The nanobody covered a largely helical surface of Fumarase D from Citrobacter. One side of this site was mostly nonpolar, with small alanine and glycine residues among larger side chains, while the other was a charged loop bearing a tryptophan. The effects described here, structures and outcomes alike, are predictions from a structural model and have not been measured.

Target sequence: MSLQDEVRAYEIYAEMCQIVGDAVFGMVAAGHETKKVAIADVLRTEILRKDKWDERQIQMMELAVKLLEE

Starting nanobody: QVQLQESGGGLVQAGGSLRLSCAASGRTSDIVTMGWFRQAPGKEREFVAAIWWRVGVTYDADSVKGRFAISRDNAKNTVYLQMNSLKPEDTAVYYCAADTGPILGFRPKNYDYWGQGTQVTVSS

Predicted structure:
């Protein structure tokens, strides 16, 4: 794996983590439980909002759902 | 349904200060994030600041960092934008926005609820 490939992989991971972190903190702020099923459900709802989020943000949410539901 | 009403705009000289208010009403318990955007003539609406409504964590755009501060008053369902060291380029209509989803947004399309805006004019 090239150095450039490692940087790209880390950037994708960091972006996905930021989206999940935002969702978790937003859920905590709203007084919701934060079990992995609940986080995945929130992200699934947000994925439907193509009018709110860019394609890359949607892609990161989709990746996060896959990891949360393993 | 959430309703937002801005107030506190006006004319101010460069270097001056102004405090904007945004009162939220309706289903305010559903609010997760609130923010301020601004739109100068001929430009697109741009992010100024955001706050996690219940916990008070804030984010500021680089262009206003150190000069503007978003804050909240939980008892009044109100968010504020304190604007200091104002410059003519801060002249814009300022909009309050709110969202009920848990992901913090920095783009206008990320927010479902909007006020009507309040004009801020900074003269040189």
């Amino acid at each position: 794996m090239s150095l450039q490939d490692e940087v790209r992989a880390y950037e994708i991971y960091a972006e996905m983590c930021q989206i999940v972190g935002d969702a978790v903190f937003g859920m905590v702020a709203a007084g919701h439980e934060t079990k992995k099923v609940a986080i995945a459900d929130v992200l699934r709802t947000e994925i439907l909002r193509k009018d709110k989020w860019d394609e890359r943000q949607i892609q990161m949410m989709e990746l996060a759902v896959k990891l949360l539901e393993e | 349904q959430v309703q937002l009403q801005e107030s506190g705009g006006g004319l101010v000289q460069a270097g001056g200060s102004l405090r904007l208010s945004c009162a939220a009403s309706g289903r305010t318990s559903d609010i997760v994030t609130m923010g301020w955007f601004r739109q100068a003539p001929g430009k697109e609406r741009e992010f100024v600041a955001a706050i996690w409504w219940r916990v008070g964590v804030t984010y500021d755009a680089d262009s206003v960092k150190g000069r503007f501060a978003i804050s909240r008053d939980n008892a009044k369902n109100t968010v504020y934008l304190q604007m200091n060291s104002l410059k003519p380029e801060d002249t814009a209509v300022y909009y309050c926005a709110a969202d009920t989803g848990p992901i913090l947004g920095f783009r206008p399309k990320n927010y479902d609820y909007w006020g009507q805006g309040t004009q801020v004019t900074v003269s040189s």

Numbering runs sequentially along each chain, not by an antibody scheme. At the start, the binder's CDR1 and CDR2 lay along the target helix spanning Asp22 to Ala30. Its CDR3 supplied both nonpolar contacts with the helices and salt bridges to target Arg49, Lys52 and Asp54.

## Mutant 1: positions 52 and 103

With Trp52 to Arg and Ile103 to Thr, the binder's predicted binding dropped relative to the starting design. Trp52 in CDR2 had covered target Asp22, Phe25 and Gly26, while Ile103 in CDR3 had nestled against target Ala23, Glu46, Trp53 and Met61. The mutant could not be placed reliably. Making both positions more polar may have cost nonpolar contact, but neither mutation could be blamed individually.

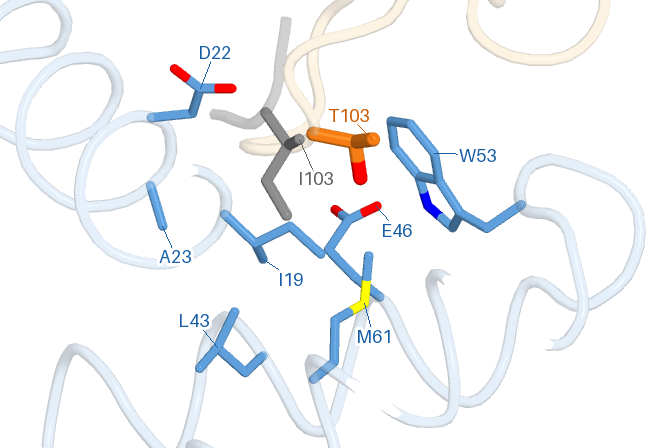
Ile103 to Thr, laid onto the earlier design's pose near target Ala23, Trp53 and Met61, with the old side chain gray, the new one orange and target residues blue. Each close-up shows one of several predicted models, with close polar atoms joined by dashes; only those that persist from model to model count as bonds in the text.

## Mutant 2: position 109

Introducing Lys109 to Arg left the binder's predicted affinity about unchanged. This CDR3 lysine had rested against target Lys52 and formed a salt bridge with target Asp54. Arginine kept the positive charge, though the mutant's position was too uncertain to tell whether the bridge survived. The starting design remained the running best.

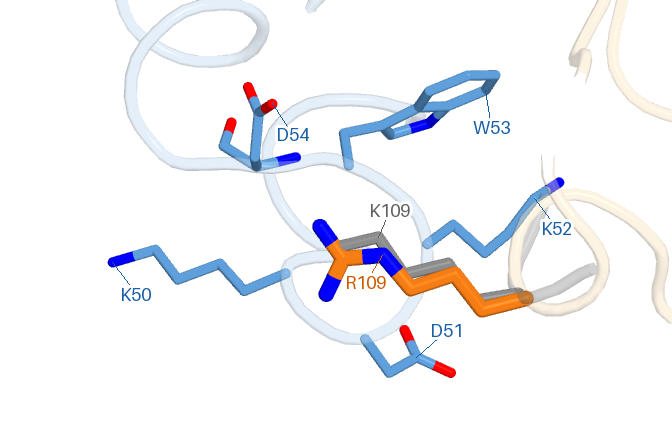
Lys109 to Arg beside target Lys52, Trp53 and Asp54.

## Mutant 3: positions 102 and 103

Given Pro102 to Phe and Ile103 to Val, the binder was predicted to bind worse than the running best. Pro102 in CDR3 had touched target Ala23, Gly26 and Val42, next door to Ile103's contact with target Trp53 and Met61. One side chain grew as its neighbor shrank, and with no dependable model of the complex, their effects could not be separated.

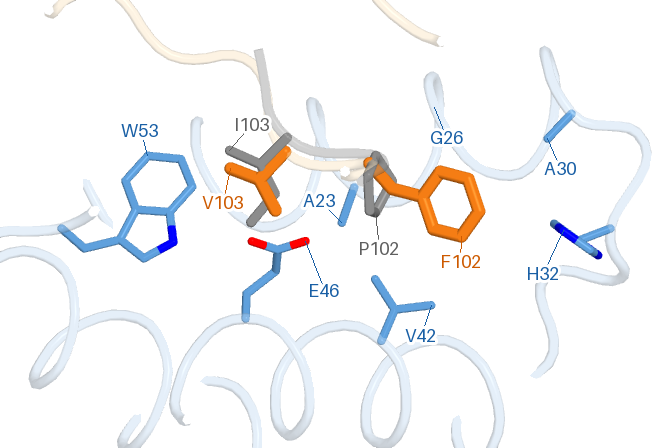
Pro102 to Phe and Ile103 to Val, with target Ala23, Gly26, Val42 and Trp53.

## Mutant 4: position 101

Predicted binding strength for Gly101 to Arg was lower than for the running best. This CDR3 glycine had only grazed target Glu46. An arginine might in principle pair with that acid, but no trustworthy placement emerged. The long side chain may have lacked room, or been repelled by target Arg49 and Lys52 nearby.

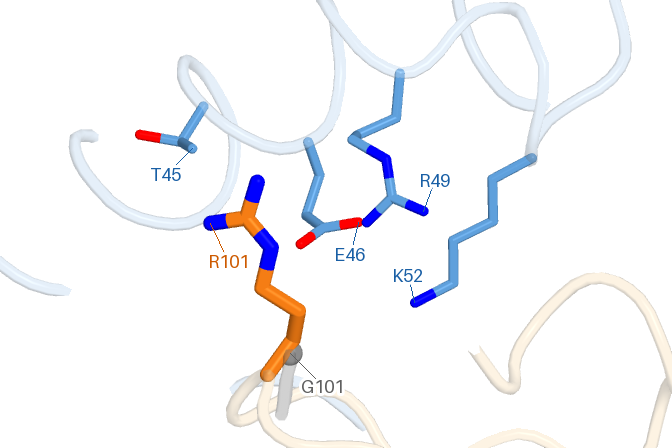
Gly101 to Arg near target Glu46, Arg49 and Lys52.

## Mutant 5: positions 52 and 102

After Trp52 to Arg and Pro102 to Phe, modelled binding was far better than that of the running best. Arg52 traded the tryptophan's broad contact for a hydrogen bond to the backbone of target Asp22. Phe102 kept proline's contacts with target Gly26 and Val42 and reached on to Met27, Ala30 and His32, while the binder's Val32 lost touch with Gly26.

Glycine and alanine leave low spots on a helix, which a flat ring plausibly filled. Still, each mutation had already appeared in a losing pair, and this gain belonged to the combination. Both were carried forward.

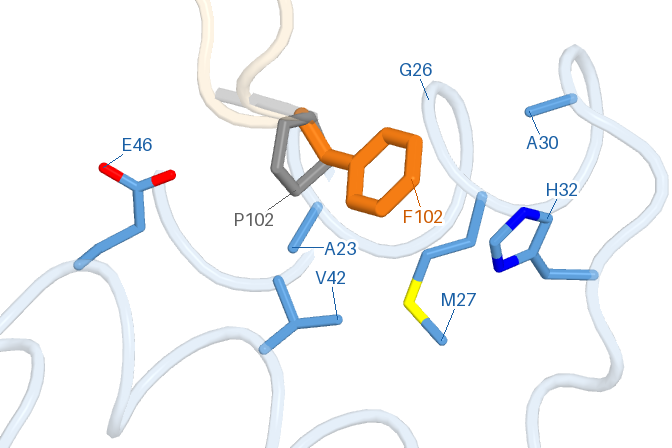
Pro102 to Phe among target Gly26, Met27, Ala30, His32 and Val42.

## Mutant 6: position 102

Predicted binding fell steeply with Phe102 to Leu, compared with the new running best. The ring had spanned the target from Gly26 to His32 and Val42, whereas the leucine mutant had no well-defined placement. Leucine is also hydrophobic, so the loss suggested that size and shape mattered here.

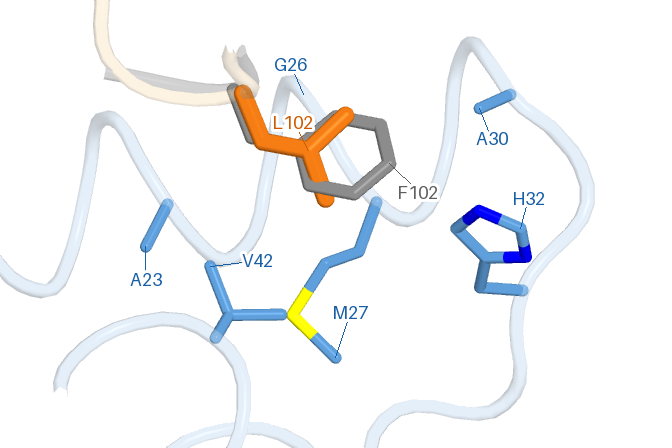
Phe102 to Leu, with target Gly26, Met27, His32 and Val42.

## Mutant 7: position 103

Introducing Ile103 to Val greatly decreased the binder's predicted affinity. In the running best, isoleucine touched target Ile19, Ala23, Glu46, Trp53 and Met61. Valine is just one carbon smaller, yet the model could no longer settle on a binding position. In this version of the binder, that extra reach apparently mattered.

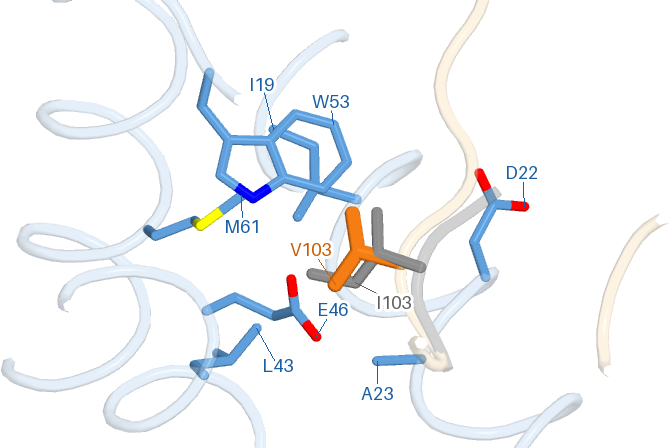
Ile103 to Val near target Ile19, Ala23, Trp53 and Met61.

## Mutant 8: position 112

With Asp112 to Pro, the binder was expected to bind worse than the running best. The aspartate, late in CDR3, had formed a salt bridge with target Arg49. Proline made no lasting contact, and the binder's Arg107 also lost its hydrogen bond to target Gln57. Removing the charge was a likely cause, perhaps compounded by proline's constraint on the backbone.

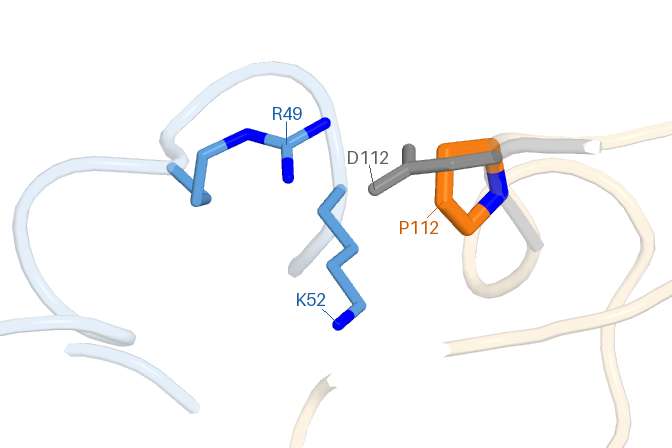
Asp112 to Pro opposite target Arg49 and Lys52.

## Mutant 9: position 112

Computed binding strength for Asp112 to Trp was far lower than for the running best. Tryptophan can stack against arginine, but here it merely brushed target Arg49, and the salt bridge was gone. Together with the proline result, this suggested that this basic patch favored a negative partner.

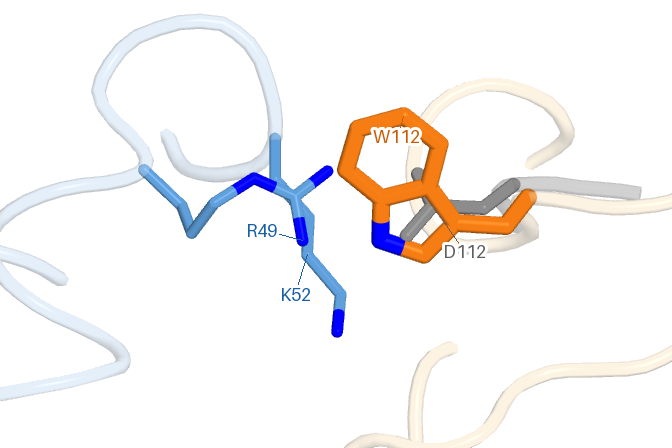
Asp112 to Trp opposite target Arg49 and Lys52.

## Mutant 10: positions 102 and 107

After Phe102 to Gln and Arg107 to Ile, predicted binding was far worse than that of the running best. Glutamine put a polar amide where the ring had met target Met27 and Val42. Isoleucine could reproduce neither the salt bridge from CDR3's Arg107 to target Asp54 nor its hydrogen bond to target Gln57. The complex was poorly defined, and either mutation could have been responsible.

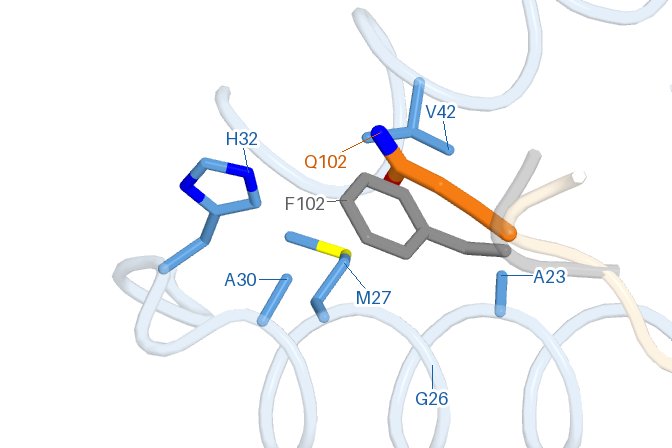
Phe102 to Gln among target Gly26, Met27, Ala30 and Val42.

## Mutant 11: position 102

Given Phe102 to Ile, modelled binding dropped sharply against the running best. Like leucine, isoleucine yielded no reliable placement. It stayed nonpolar, but its short, branched shape probably could not cover the stretch from target Gly26 to His32 as the ring had.

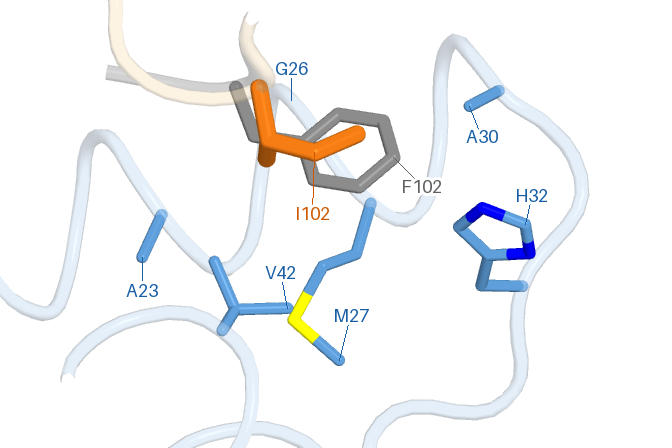
Phe102 to Ile, with target Gly26, Met27, Ala30 and His32.

## Mutant 12: position 103

Introducing Ile103 to Ser decreased predicted affinity by a wide margin. Serine offered a small hydroxyl-bearing side chain where isoleucine had met target Ile19, Trp53 and Met61. The new contacts could not be established, but a polar group seemed a poor match for those greasy neighbors.

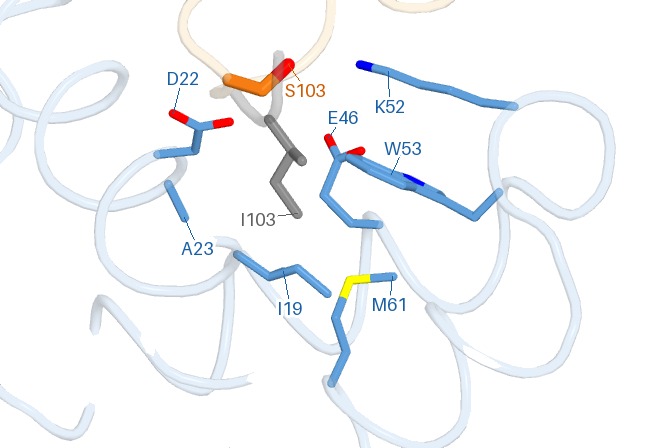
Ile103 to Ser near target Ile19, Trp53 and Met61.

## Mutant 13: position 101

With Gly101 to Ala, the binder was predicted to bind better than the running best. Glycine had only skimmed target Glu46 and Lys52, whereas the added methyl sat against Glu46. The gain came despite the binder's Arg107 losing its hydrogen bond to target Gln57. Alanine may have filled a gap too small for arginine, or steadied the loop. It was carried forward.

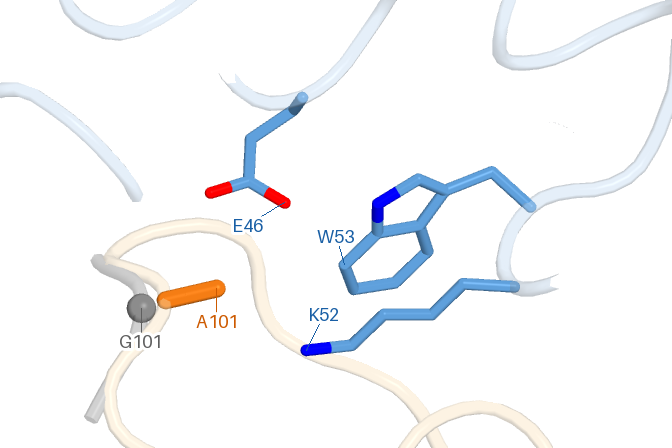
Gly101 to Ala beside target Glu46, Lys52 and Trp53.

## Mutant 14: position 55

Predicted binding strength for Val55 to Leu was higher than for the running best. This CDR2 valine had by now only a faint contact with target Ala29. The longer leucine lay against both Ala29 and target Phe25, presumably burying more of the helix's nonpolar face. It joined the running best.

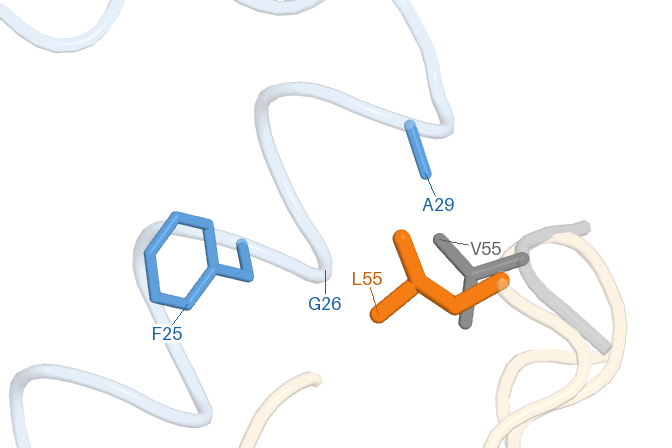
Val55 to Leu alongside target Phe25, Gly26 and Ala29.

## Mutant 15: positions 103 and 107

After Ile103 to Val and Arg107 to Lys, computed binding was better than that of the running best. Valine kept the contacts with target Glu46 and Trp53 but gave up Ile19 and Met61, while lysine preserved the salt bridge to target Asp54.

The contacts did not explain the gain. The same valine had been very costly in mutant 7, so Ala101, Leu55 or Lys107 may have changed what the binder needed at 103. Both mutations were kept, with neither earning separate credit.

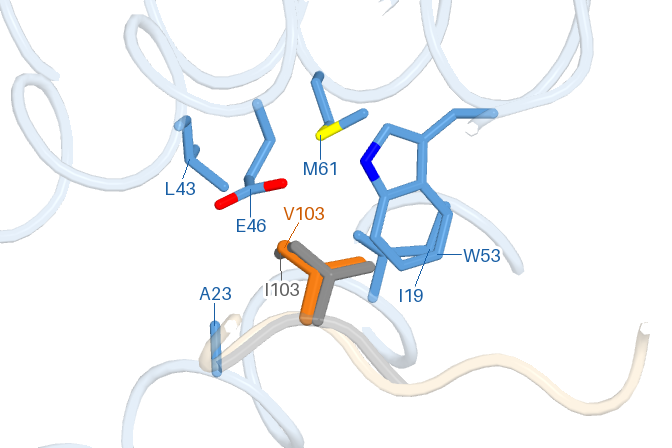
Ile103 to Val, with target Ile19, Glu46, Trp53 and Met61.

## Mutant 16: positions 101 and 102

Given Ala101 to Gly and Phe102 to Leu, predicted binding fell far below that of the running best. Glycine loosened the contact with target Glu46. Leucine still met target Gly26, Met27 and Val42, but missed Ala23, Ala30 and His32.

Elsewhere, the binder's Lys109 lost its salt bridge to target Asp54, and gains such as a hydrogen bond from binder Tyr59 to target Asp22 did not compensate. Earlier single mutants had favored alanine and phenylalanine here, so both changes probably contributed.

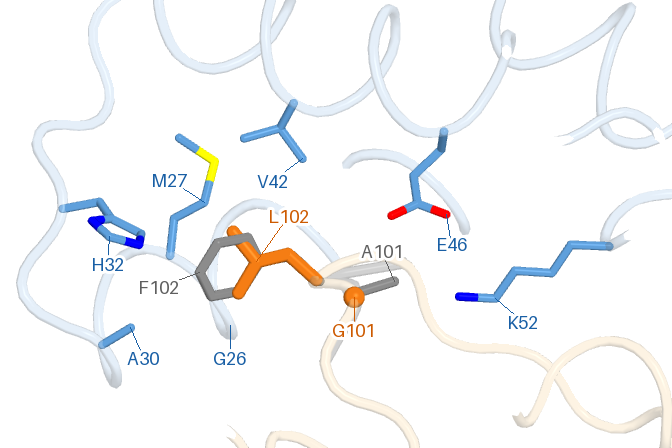
Ala101 to Gly and Phe102 to Leu, with target Gly26, Met27, Val42 and Glu46.

## Mutant 17: positions 59 and 109

Introducing Tyr59 to Arg and Lys109 to Ser left predicted affinity roughly level with the running best. In CDR2, Arg59 turned a glancing contact with target Asp22 into a salt bridge. Ser109 gave up the bridge to target Asp54 but hydrogen-bonded to the backbone of target Lys52, and binder Asn110 gained a hydrogen bond to target Gln57. Gains and losses may have canceled, and neither mutation was kept.

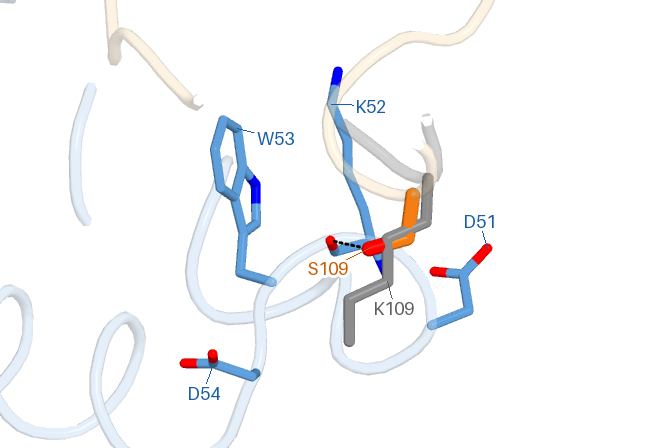
Lys109 to Ser beside target Lys52, Trp53 and Asp54.

## What the predictions favored

The overall best was mutant 15, predicted to bind far better than the start, with a confidently modelled interface. It carried Trp52 to Arg, Val55 to Leu, Gly101 to Ala, Pro102 to Phe, Ile103 to Val and Arg107 to Lys.

Final nanobody: QVQLQESGGGLVQAGGSLRLSCAASGRTSDIVTMGWFRQAPGKEREFVAAIRWRLGVTYDADSVKGRFAISRDNAKNTVYLQMNSLKPEDTAVYYCAADTAFVLGFKPKNYDYWGQGTQVTVSS

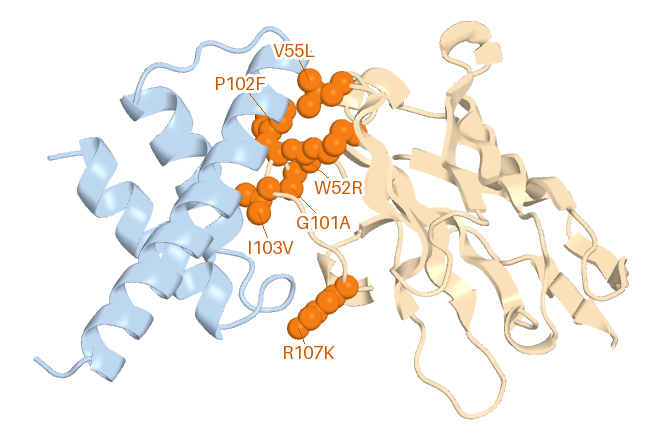
The whole final complex, with the target pale blue, the binder pale orange and side chains that differ from the start as orange spheres.

On the helices, the predictions favored an aromatic ring at binder position 102, spread over target Gly26, Met27, Ala30, His32 and Val42. They also favored a small alanine at 101 against target Glu46 and a leucine at 55 reaching target Phe25. Position 103 suited a branched nonpolar residue against target Trp53, with the choice of isoleucine or valine depending on the rest of the binder. Binder Arg52 bonded to the backbone of target Asp22, though its contribution was never isolated.

At the charged loop, the best design paired binder Asp99 and Asp112 with target Lys52, Asp112 also with Arg49, and binder lysines at 107 and 109 with target Asp54. Position 109 appeared the most forgiving. The changes to avoid, by these predictions, were smaller or polar replacements for Phe102, polar residues at 103, arginine at 101 and loss of the acid at 112.